Fitting a minibinder to an immunity protein

The site on this target mixes aromatic and aliphatic side chains with charged ones, mostly on helices. A binder has to cover the oily patches without stranding a charge away from water or crowding its neighbours. The target is an immunity protein 30 domain-containing protein from an unclassified member of the Cyanobacteriota, and the binder is a helical minibinder of 91 residues.

Target sequence: MYGLIHFPESFDEKEQLQAFIDVAPKLIVRAPDWTKTLHYRILNDDPSRALYKELLHSSNSESRDVVYQLLKEIAANESPPLSLRAESVLTEDATRG

Starting binder: SLERIRLIRESKKLLRKAAKLRLRILKFYAKDEETEESEKEEKEIIKEAKEVIEELKELIEEIKNSKDPIIKKLYRALANFREEFIVPLSD

Here is the predicted structure of the unmutated complex.
Amino acid sequence: MYGLIHFPESFDEKEQLQAFIDVAPKLIVRAPDWTKTLHYRILNDDPSRALYKELLHSSNSESRDVVYQLLKEIAANESPPLSLRAESVLTEDATRG
Amino acid sequence: SLERIRLIRESKKLLRKAAKLRLRILKFYAKDEETEESEKEEKEIIKEAKEVIEELKELIEEIKNSKDPIIKKLYRALANFREEFIVPLSD
Repeated sequence: MYGLIHFPESFDEKEQLQAFIDVAPKLIVRAPDWTKTLHYRILNDDPSRALYKELLHSSNSESRDVVYQLLKEIAANESPPLSLRAESVLTEDATRG
Repeated sequence: SLERIRLIRESKKLLRKAAKLRLRILKFYAKDEETEESEKEEKEIIKEAKEVIEELKELIEEIKNSKDPIIKKLYRALANFREEFIVPLSD
């Protein structure tokens, strides 16, 4: 364990990301801008992005489909590096990355 | 120094508080109800968010010019939370 935010008492990032995935179908309807903002934060943090990709693979299909659609929109509408980071989450095999 | 140690400790504490607030907001949106309990929770969330944003602004100001590499990383995390919470309040 290393880094500034991963100390035990700060928060459980896996729990936070899992909660976010679980509510994503409702959240994108109720708060689409905030949902997008939170994805930008995840994509801009390499450890969070890797964990998020892993959690999405084991998530229910409804949540995963909603998240993947949003990531496709980010990949299509944003500039590098954000667009490329969104694509990396969408790729099942990190394509040697 | 004692000031450095205090700033790191306060930054980590505020980051934890901000992360808990995010989870509280997520749970609120997950319920998607219009009840008296929901209206009370929304008001409490808005109040807490305004307090957290103010605490973020104050701490960010104290550390924005630090050259300490640990504090610089804390600064970025705090700034990200400040930007993050502005969005839900504008909904």

All structures and binding outcomes here are computed, with none measured. Each round edits the template, meaning the best binder so far, and is compared with it.

Round 1 makes Leu26Pro and Glu83Asp. In the binder's first helix, Leu26 rests on target Phe20 and Trp34; in its third, Glu83 forms a salt bridge with target Arg41. Where does this variant land relative to the template? Far below it in predicted binding, with no reliable bound arrangement. Proline disrupts helices and is the likelier culprit, but the shorter reach of aspartate is not tested separately.

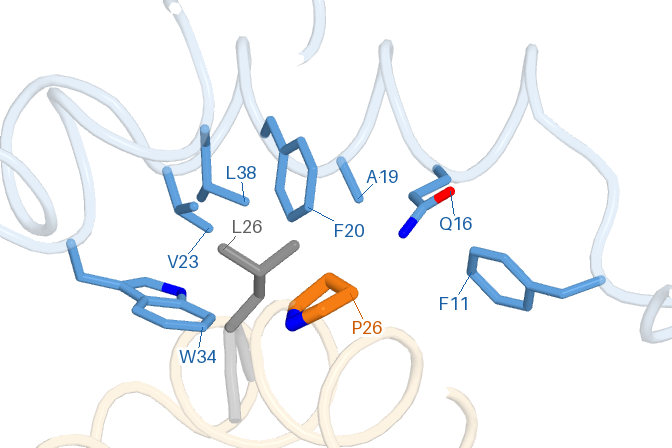
Leu26Pro near target Phe20, Val23 and Trp34, with the old side chain gray, the new one orange and target residues blue. Throughout, dashed lines are the polar contacts of just the one model drawn; some don't hold up in repeat predictions, and the text doesn't count them.

Round 2 pairs Arg22Ile with Ile25Met, at first-helix positions that both lean on target Trp34. Would a colleague be right to expect poorer binding? Yes, it is predicted to be weaker. Met25 still meets target Trp34, while Ile22 only grazes that ring and target Gln16. Losing arginine's long reach may matter, though either edit could be responsible.

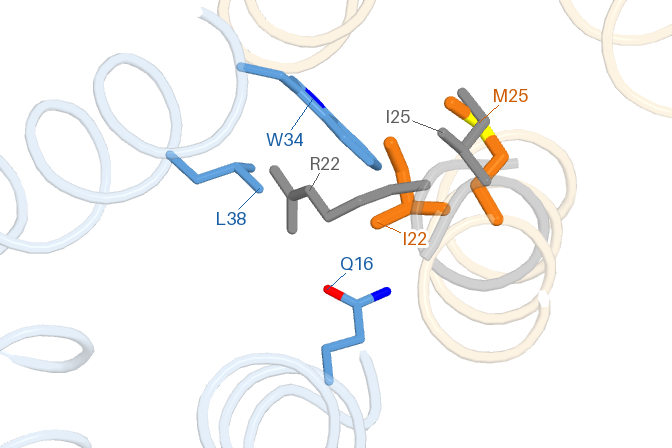
Arg22Ile and Ile25Met beside target Gln16, Trp34 and Leu38.

Round 3 tries Arg16Asp, where the first-helix arginine lies against target Ser10. Keep, cut or indifferent? Indifferent, as predicted binding is about flat. The aspartate merely brushes target Phe11. Since even a charge reversal is tolerated, the original contact probably contributes little.

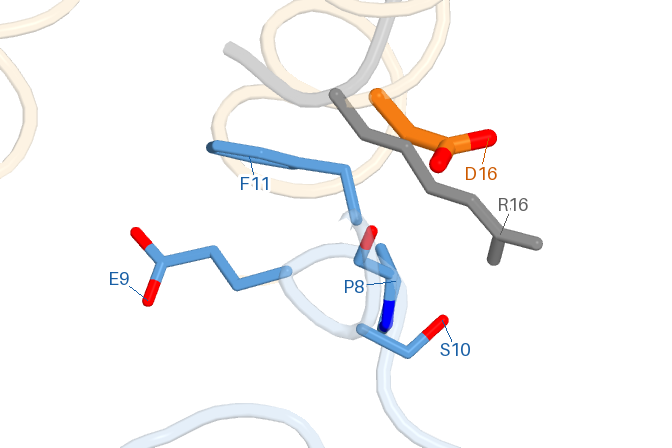
Arg16Asp near target Glu9, Ser10 and Phe11.

Round 4 makes Glu84Trp in the third helix. The glutamate sits against target Trp34 and Leu38, and its backbone hydrogen-bonds to that tryptophan. Is the variant a tighter or a looser binder? Looser, in the prediction. The hydrogen bond and the contact with target Leu38 survive, but the binder shifts, and its residues 22, 26 and 84 no longer pack against target Trp34. The bulky ring seems to displace its neighbours.

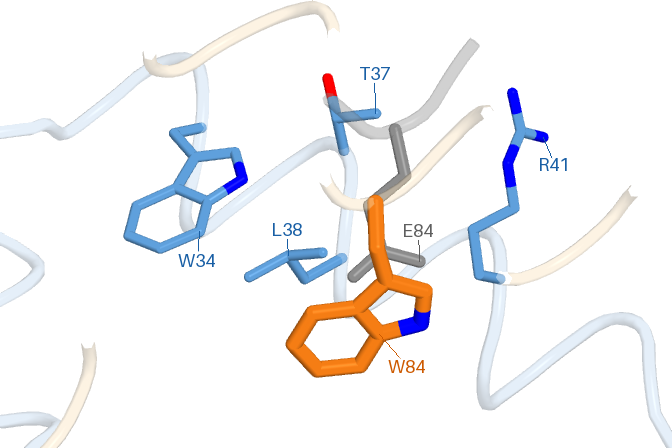
Glu84Trp among target Trp34, Thr37, Leu38 and Arg41.

Round 5 puts Glu84Lys at the same spot beside target Trp34 and Leu38. How does this affect the favourability of binding? It is predicted to go down, and the model cannot place the binder with confidence. Target Arg41 is nearby, so a positive charge plausibly suits this position less well than a negative one.

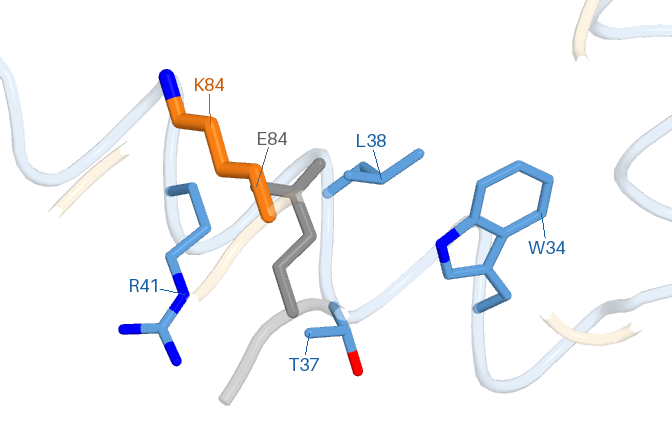
Glu84Lys near target Trp34, Leu38 and Arg41.

Round 6 combines Arg22His and Tyr29Trp in the first helix. The arginine touches target Trp34, and the tyrosine lies across target Leu27, Arg30, Ala31 and Trp34. Where does the pair land? Far below the template in predicted binding, with no dependable docked structure. Histidine may be too short or tryptophan too large, and the two cannot be told apart here.

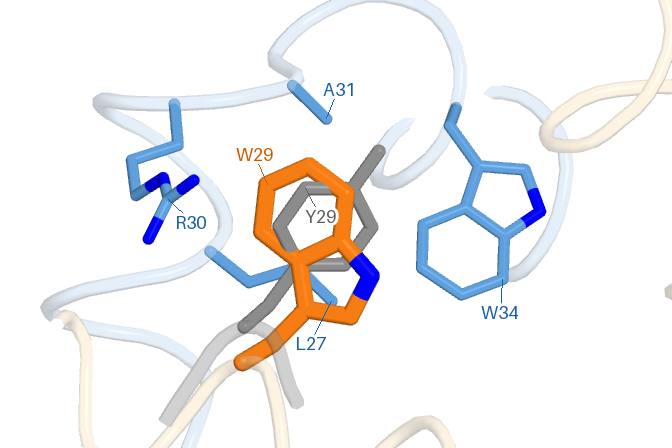
Tyr29Trp beside target Leu27, Arg30, Ala31 and Trp34.

Round 7 makes Ile70Trp, replacing a third-helix residue that contacts target Leu4. Is a colleague right to suspect weaker binding? No, the computed binding is comparable. The tryptophan only skims target Met1, which suggests a peripheral position with room to spare.

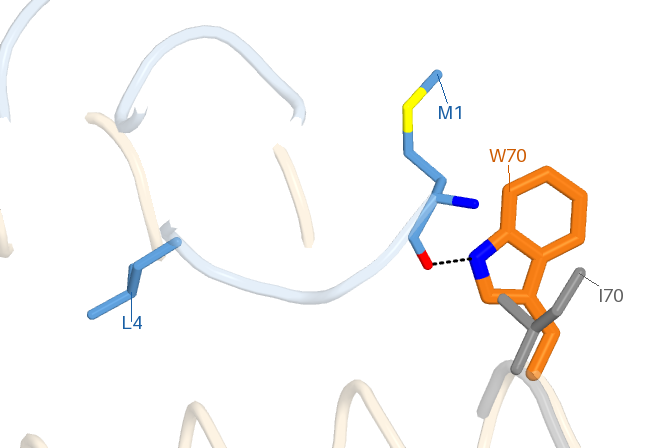
Ile70Trp near target Met1 and Leu4.

Round 8 tries Asp32Ile in the loop after the first helix, where the aspartate forms a salt bridge with target Arg30. What is the call? Indifferent, with predicted binding about level. Isoleucine rests against the same arginine, and binder Leu15 picks up target Phe7. Packing may make up for the lost charge pair, or the pair may be worth little.

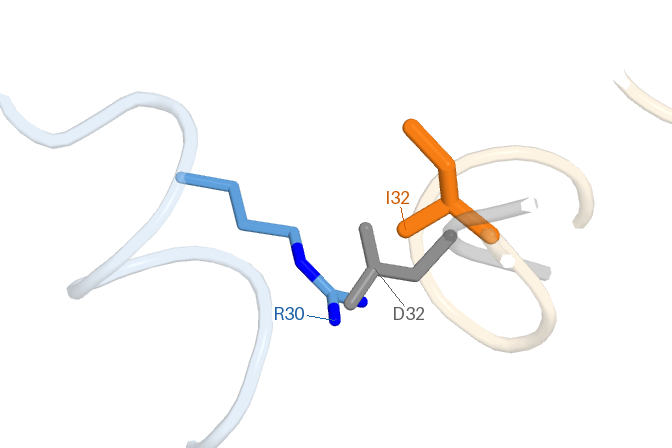
Asp32Ile next to target Arg30.

Round 9 makes Lys27His in the first helix and Lys73Gln in the third. Neither lysine has a lasting contact with the target. Is the variant tighter or looser? It is predicted to be tighter, and both edits enter the template. Neither new residue holds a steady contact either, so the contacts do not explain the gain, and it cannot be assigned to one edit.

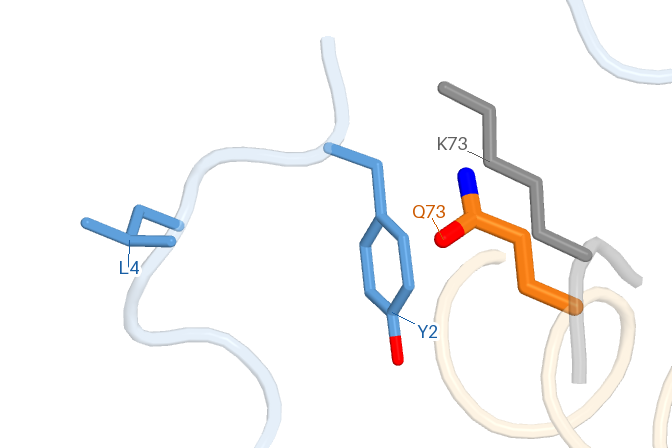
Lys73Gln near target Tyr2 and Leu4.

Round 10 follows with Gln73Glu, at a glutamine that makes no persistent contact with the target. What happens to the favourability of binding? It is essentially unaffected in the prediction. Glutamate also stays clear, so a negative charge here appears to offer nothing over a neutral amide. Gln73 remains.

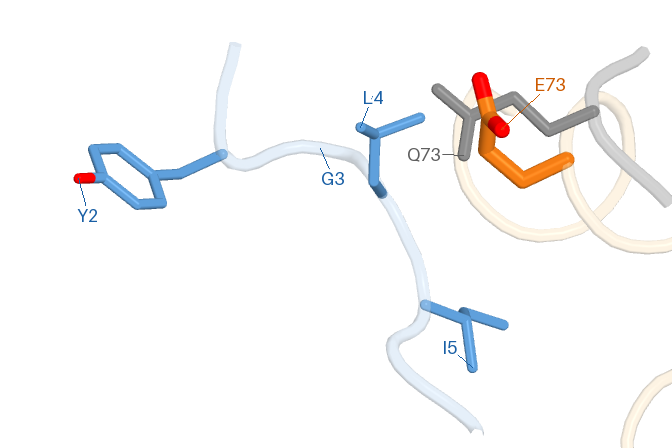
Gln73Glu near target Tyr2, Gly3, Leu4 and Ile5.

Round 11 makes Pro88Phe at the end of the third helix, where the proline touches target Trp34. Where does this land? Above the template in predicted binding, so it is carried forward. Phenylalanine also lies against target Trp34, and binder Asp91 now meets target Asp33 and hydrogen-bonds to its backbone. An aromatic partner may cover the tryptophan better, and removing proline may also settle the end of the helix.

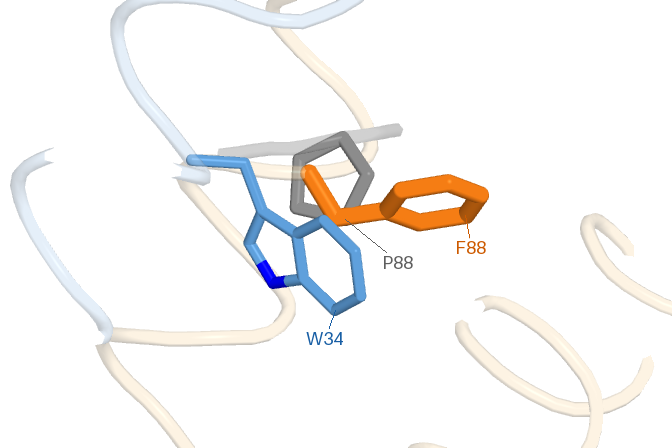
Pro88Phe beside target Trp34.

Round 12 tries Leu26Phe. In the current template this first-helix leucine touches target Ala19, Phe20 and Trp34. Does it bind more poorly, as a colleague might think? No, it is predicted to bind more strongly, and Phe26 joins the template. The ring keeps those partners and also reaches target Val23, Leu27 and Leu38. Nearby contacts rearrange: binder Tyr29 and Glu84 stop packing on target Trp34, while binder Lys12 gains a salt bridge to target Glu9. The likeliest reason for the gain is that phenylalanine fills a hydrophobic hollow that leucine only partly occupies.

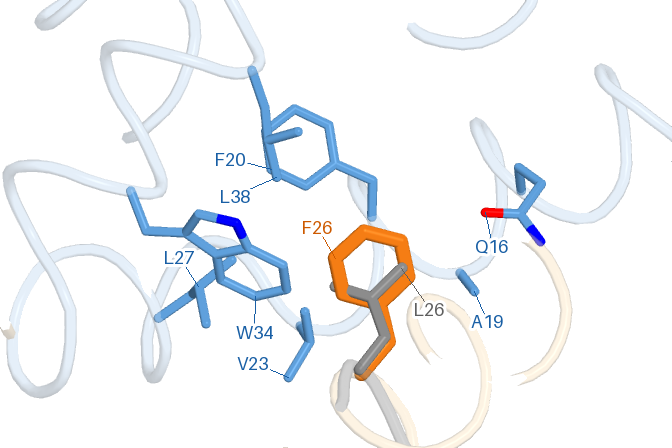
Leu26Phe among target Ala19, Phe20, Val23, Leu27, Trp34 and Leu38.

Round 13 makes Ala77Gln, at a third-helix alanine with no regular partner on the target. Keep it or cut it? Predicted binding is about flat, so the call is indifferent. Glutamine only just reaches target Phe11, and a polar tip probably has little to offer that ring.

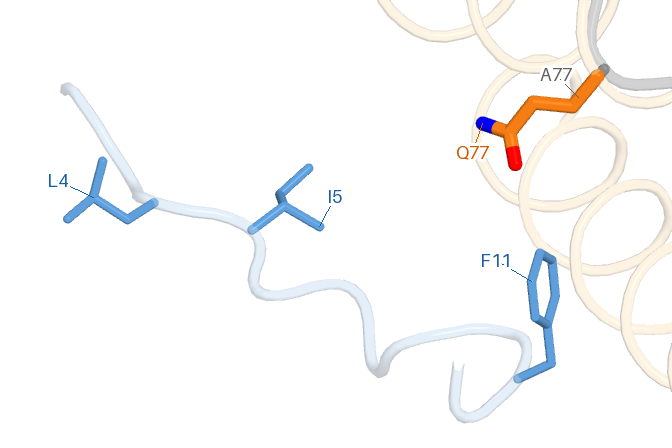
Ala77Gln near target Leu4, Ile5 and Phe11.

Round 14 makes Tyr29Phe, removing the hydroxyl from a first-helix ring that now rests on target Leu27 and Arg30. Tighter or looser? Neither, as predicted affinity roughly matches the template's. Phenylalanine keeps the same partners, which suggests that the hydroxyl is dispensable.

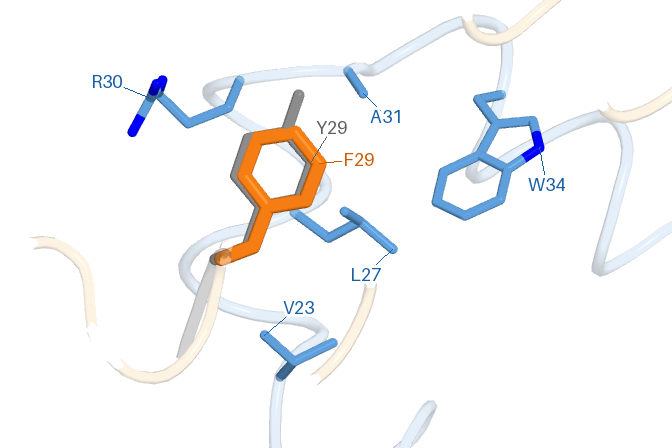
Tyr29Phe beside target Leu27 and Arg30.

Round 15 combines Arg16Lys and Glu84Arg. Binder Arg16 touches target Ser10. Binder Glu84 has its backbone hydrogen bond to target Trp34, rests on target Leu38 and by now forms a salt bridge with target Arg41. How does the favourability of binding respond? The prediction falls sharply, and no trustworthy complex emerges. Position 16 has tolerated a harsher change, whereas lysine alone at 84 was harmful, so suspicion falls on Arg84 repelling target Arg41, although this round does not isolate it.

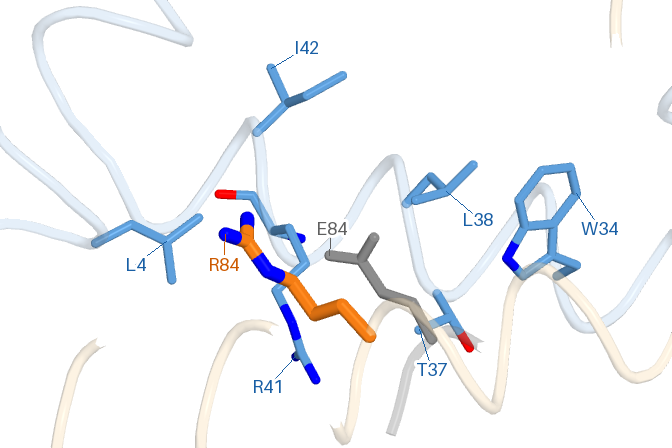
Glu84Arg, laid onto the template's pose, near target Trp34, Leu38 and Arg41.

Round 16 pairs Leu23Thr in the first helix with Asn80Asp in the third. The leucine lies against target Glu15 and Gln16, and the asparagine against target Arg41. Where does the variant fall? Below the template in predicted binding. Thr23 hardly reaches target Gln16, and Asp80 touches target Arg41 without forming a salt bridge. The binder also loses contacts with target Phe7, Glu9 and Phe11. Threonine's smaller size and weaker helix preference could be the cause, but the aspartate cannot be excluded.

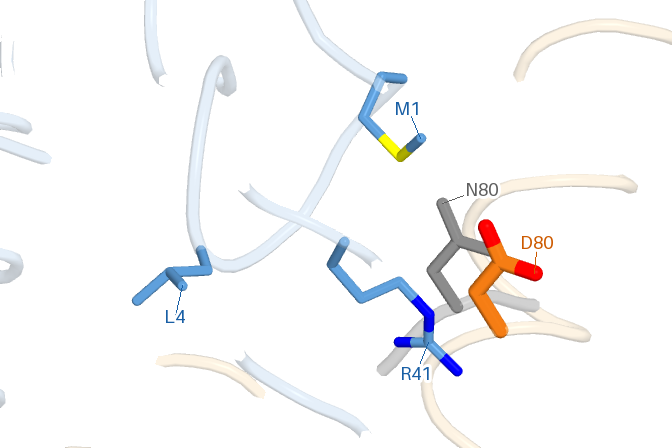
Asn80Asp near target Met1, Leu4 and Arg41.

Round 17 makes Ala19Arg in the first helix. The alanine touches target Phe11, and its backbone hydrogen-bonds to target Gln16. Should a colleague expect weaker binding? No, it is modelled as comparable. The hydrogen bond persists, since it needs no particular side chain, while contacts with target Glu9, Ser10 and Phe11 drop away. That edge of the interface appears forgiving.

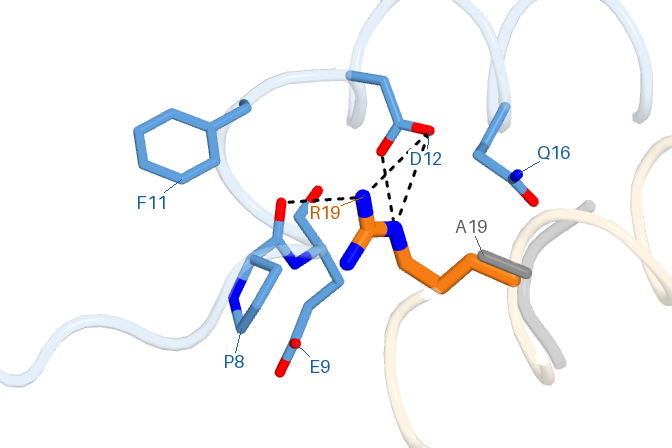
Ala19Arg near target Glu9, Phe11, Asp12 and Gln16.

Round 18 tries Glu83Gln, neutralising a third-helix residue that forms a salt bridge with target Arg41. Keep, cut or indifferent? Indifferent, with little change in predicted binding. Glutamine hydrogen-bonds to the same arginine, so a polar group of the same reach seems sufficient.

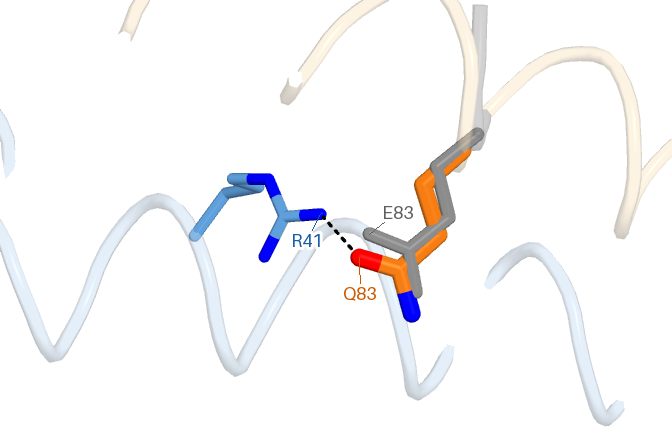
Glu83Gln next to target Arg41.

Round 19 makes Asp91His at the binder's tail. The aspartate touches target Ala31 and Asp33 and hydrogen-bonds to the backbone of target Asp33 and Trp34, at the price of bringing two negative charges together. Is the variant tighter or looser? Neither, according to the prediction. Histidine gives up those contacts and just brushes target Arg30. Relief from repulsion may offset the lost bonds, or the tail may simply matter little.

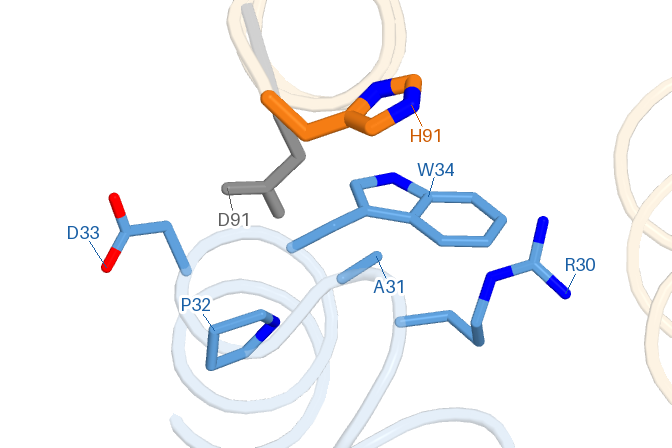
Asp91His near target Arg30, Ala31, Asp33 and Trp34.

The best design overall is the template from round 12, carrying Leu26Phe, Lys27His, Lys73Gln and Pro88Phe. Its predicted binding is far better than the starting binder's, and its interface is modelled with confidence.

Final binder: SLERIRLIRESKKLLRKAAKLRLRIFHFYAKDEETEESEKEEKEIIKEAKEVIEELKELIEEIKNSKDPIIKQLYRALANFREEFIVFLSD

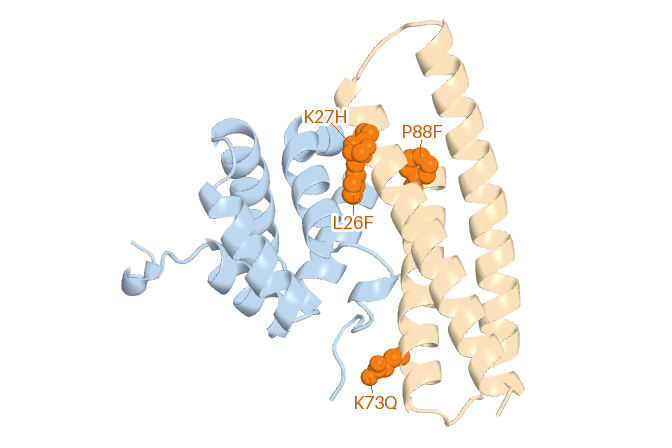
The final complex, with the target pale blue, the binder pale orange and the side chains that differ from the start as orange spheres.

The predictions favor a binder built around target Trp34 and the hydrophobic surface beside it. Phenylalanine at binder position 26 reaches across that surface, and phenylalanine at 88 lies against the tryptophan, alongside binder Arg22, Ile25 and Val87. Either tyrosine or phenylalanine serves at binder position 29. Facing target Arg41, the predictions favor glutamate at binder position 84 and accept glutamate or glutamine at 83. His27 and Gln73 in the binder are favored as a pair, for reasons the contacts leave open, while its positions 16, 19, 32, 70, 77 and 91 tolerate the substitutions tried.

The clearest things to avoid, by these predictions, are a positive charge or a bulky ring at binder position 84. Proline at 26, tryptophan at 29 and shorter side chains at 22 or 23 also call for caution, though each appears only in a variant with a second edit.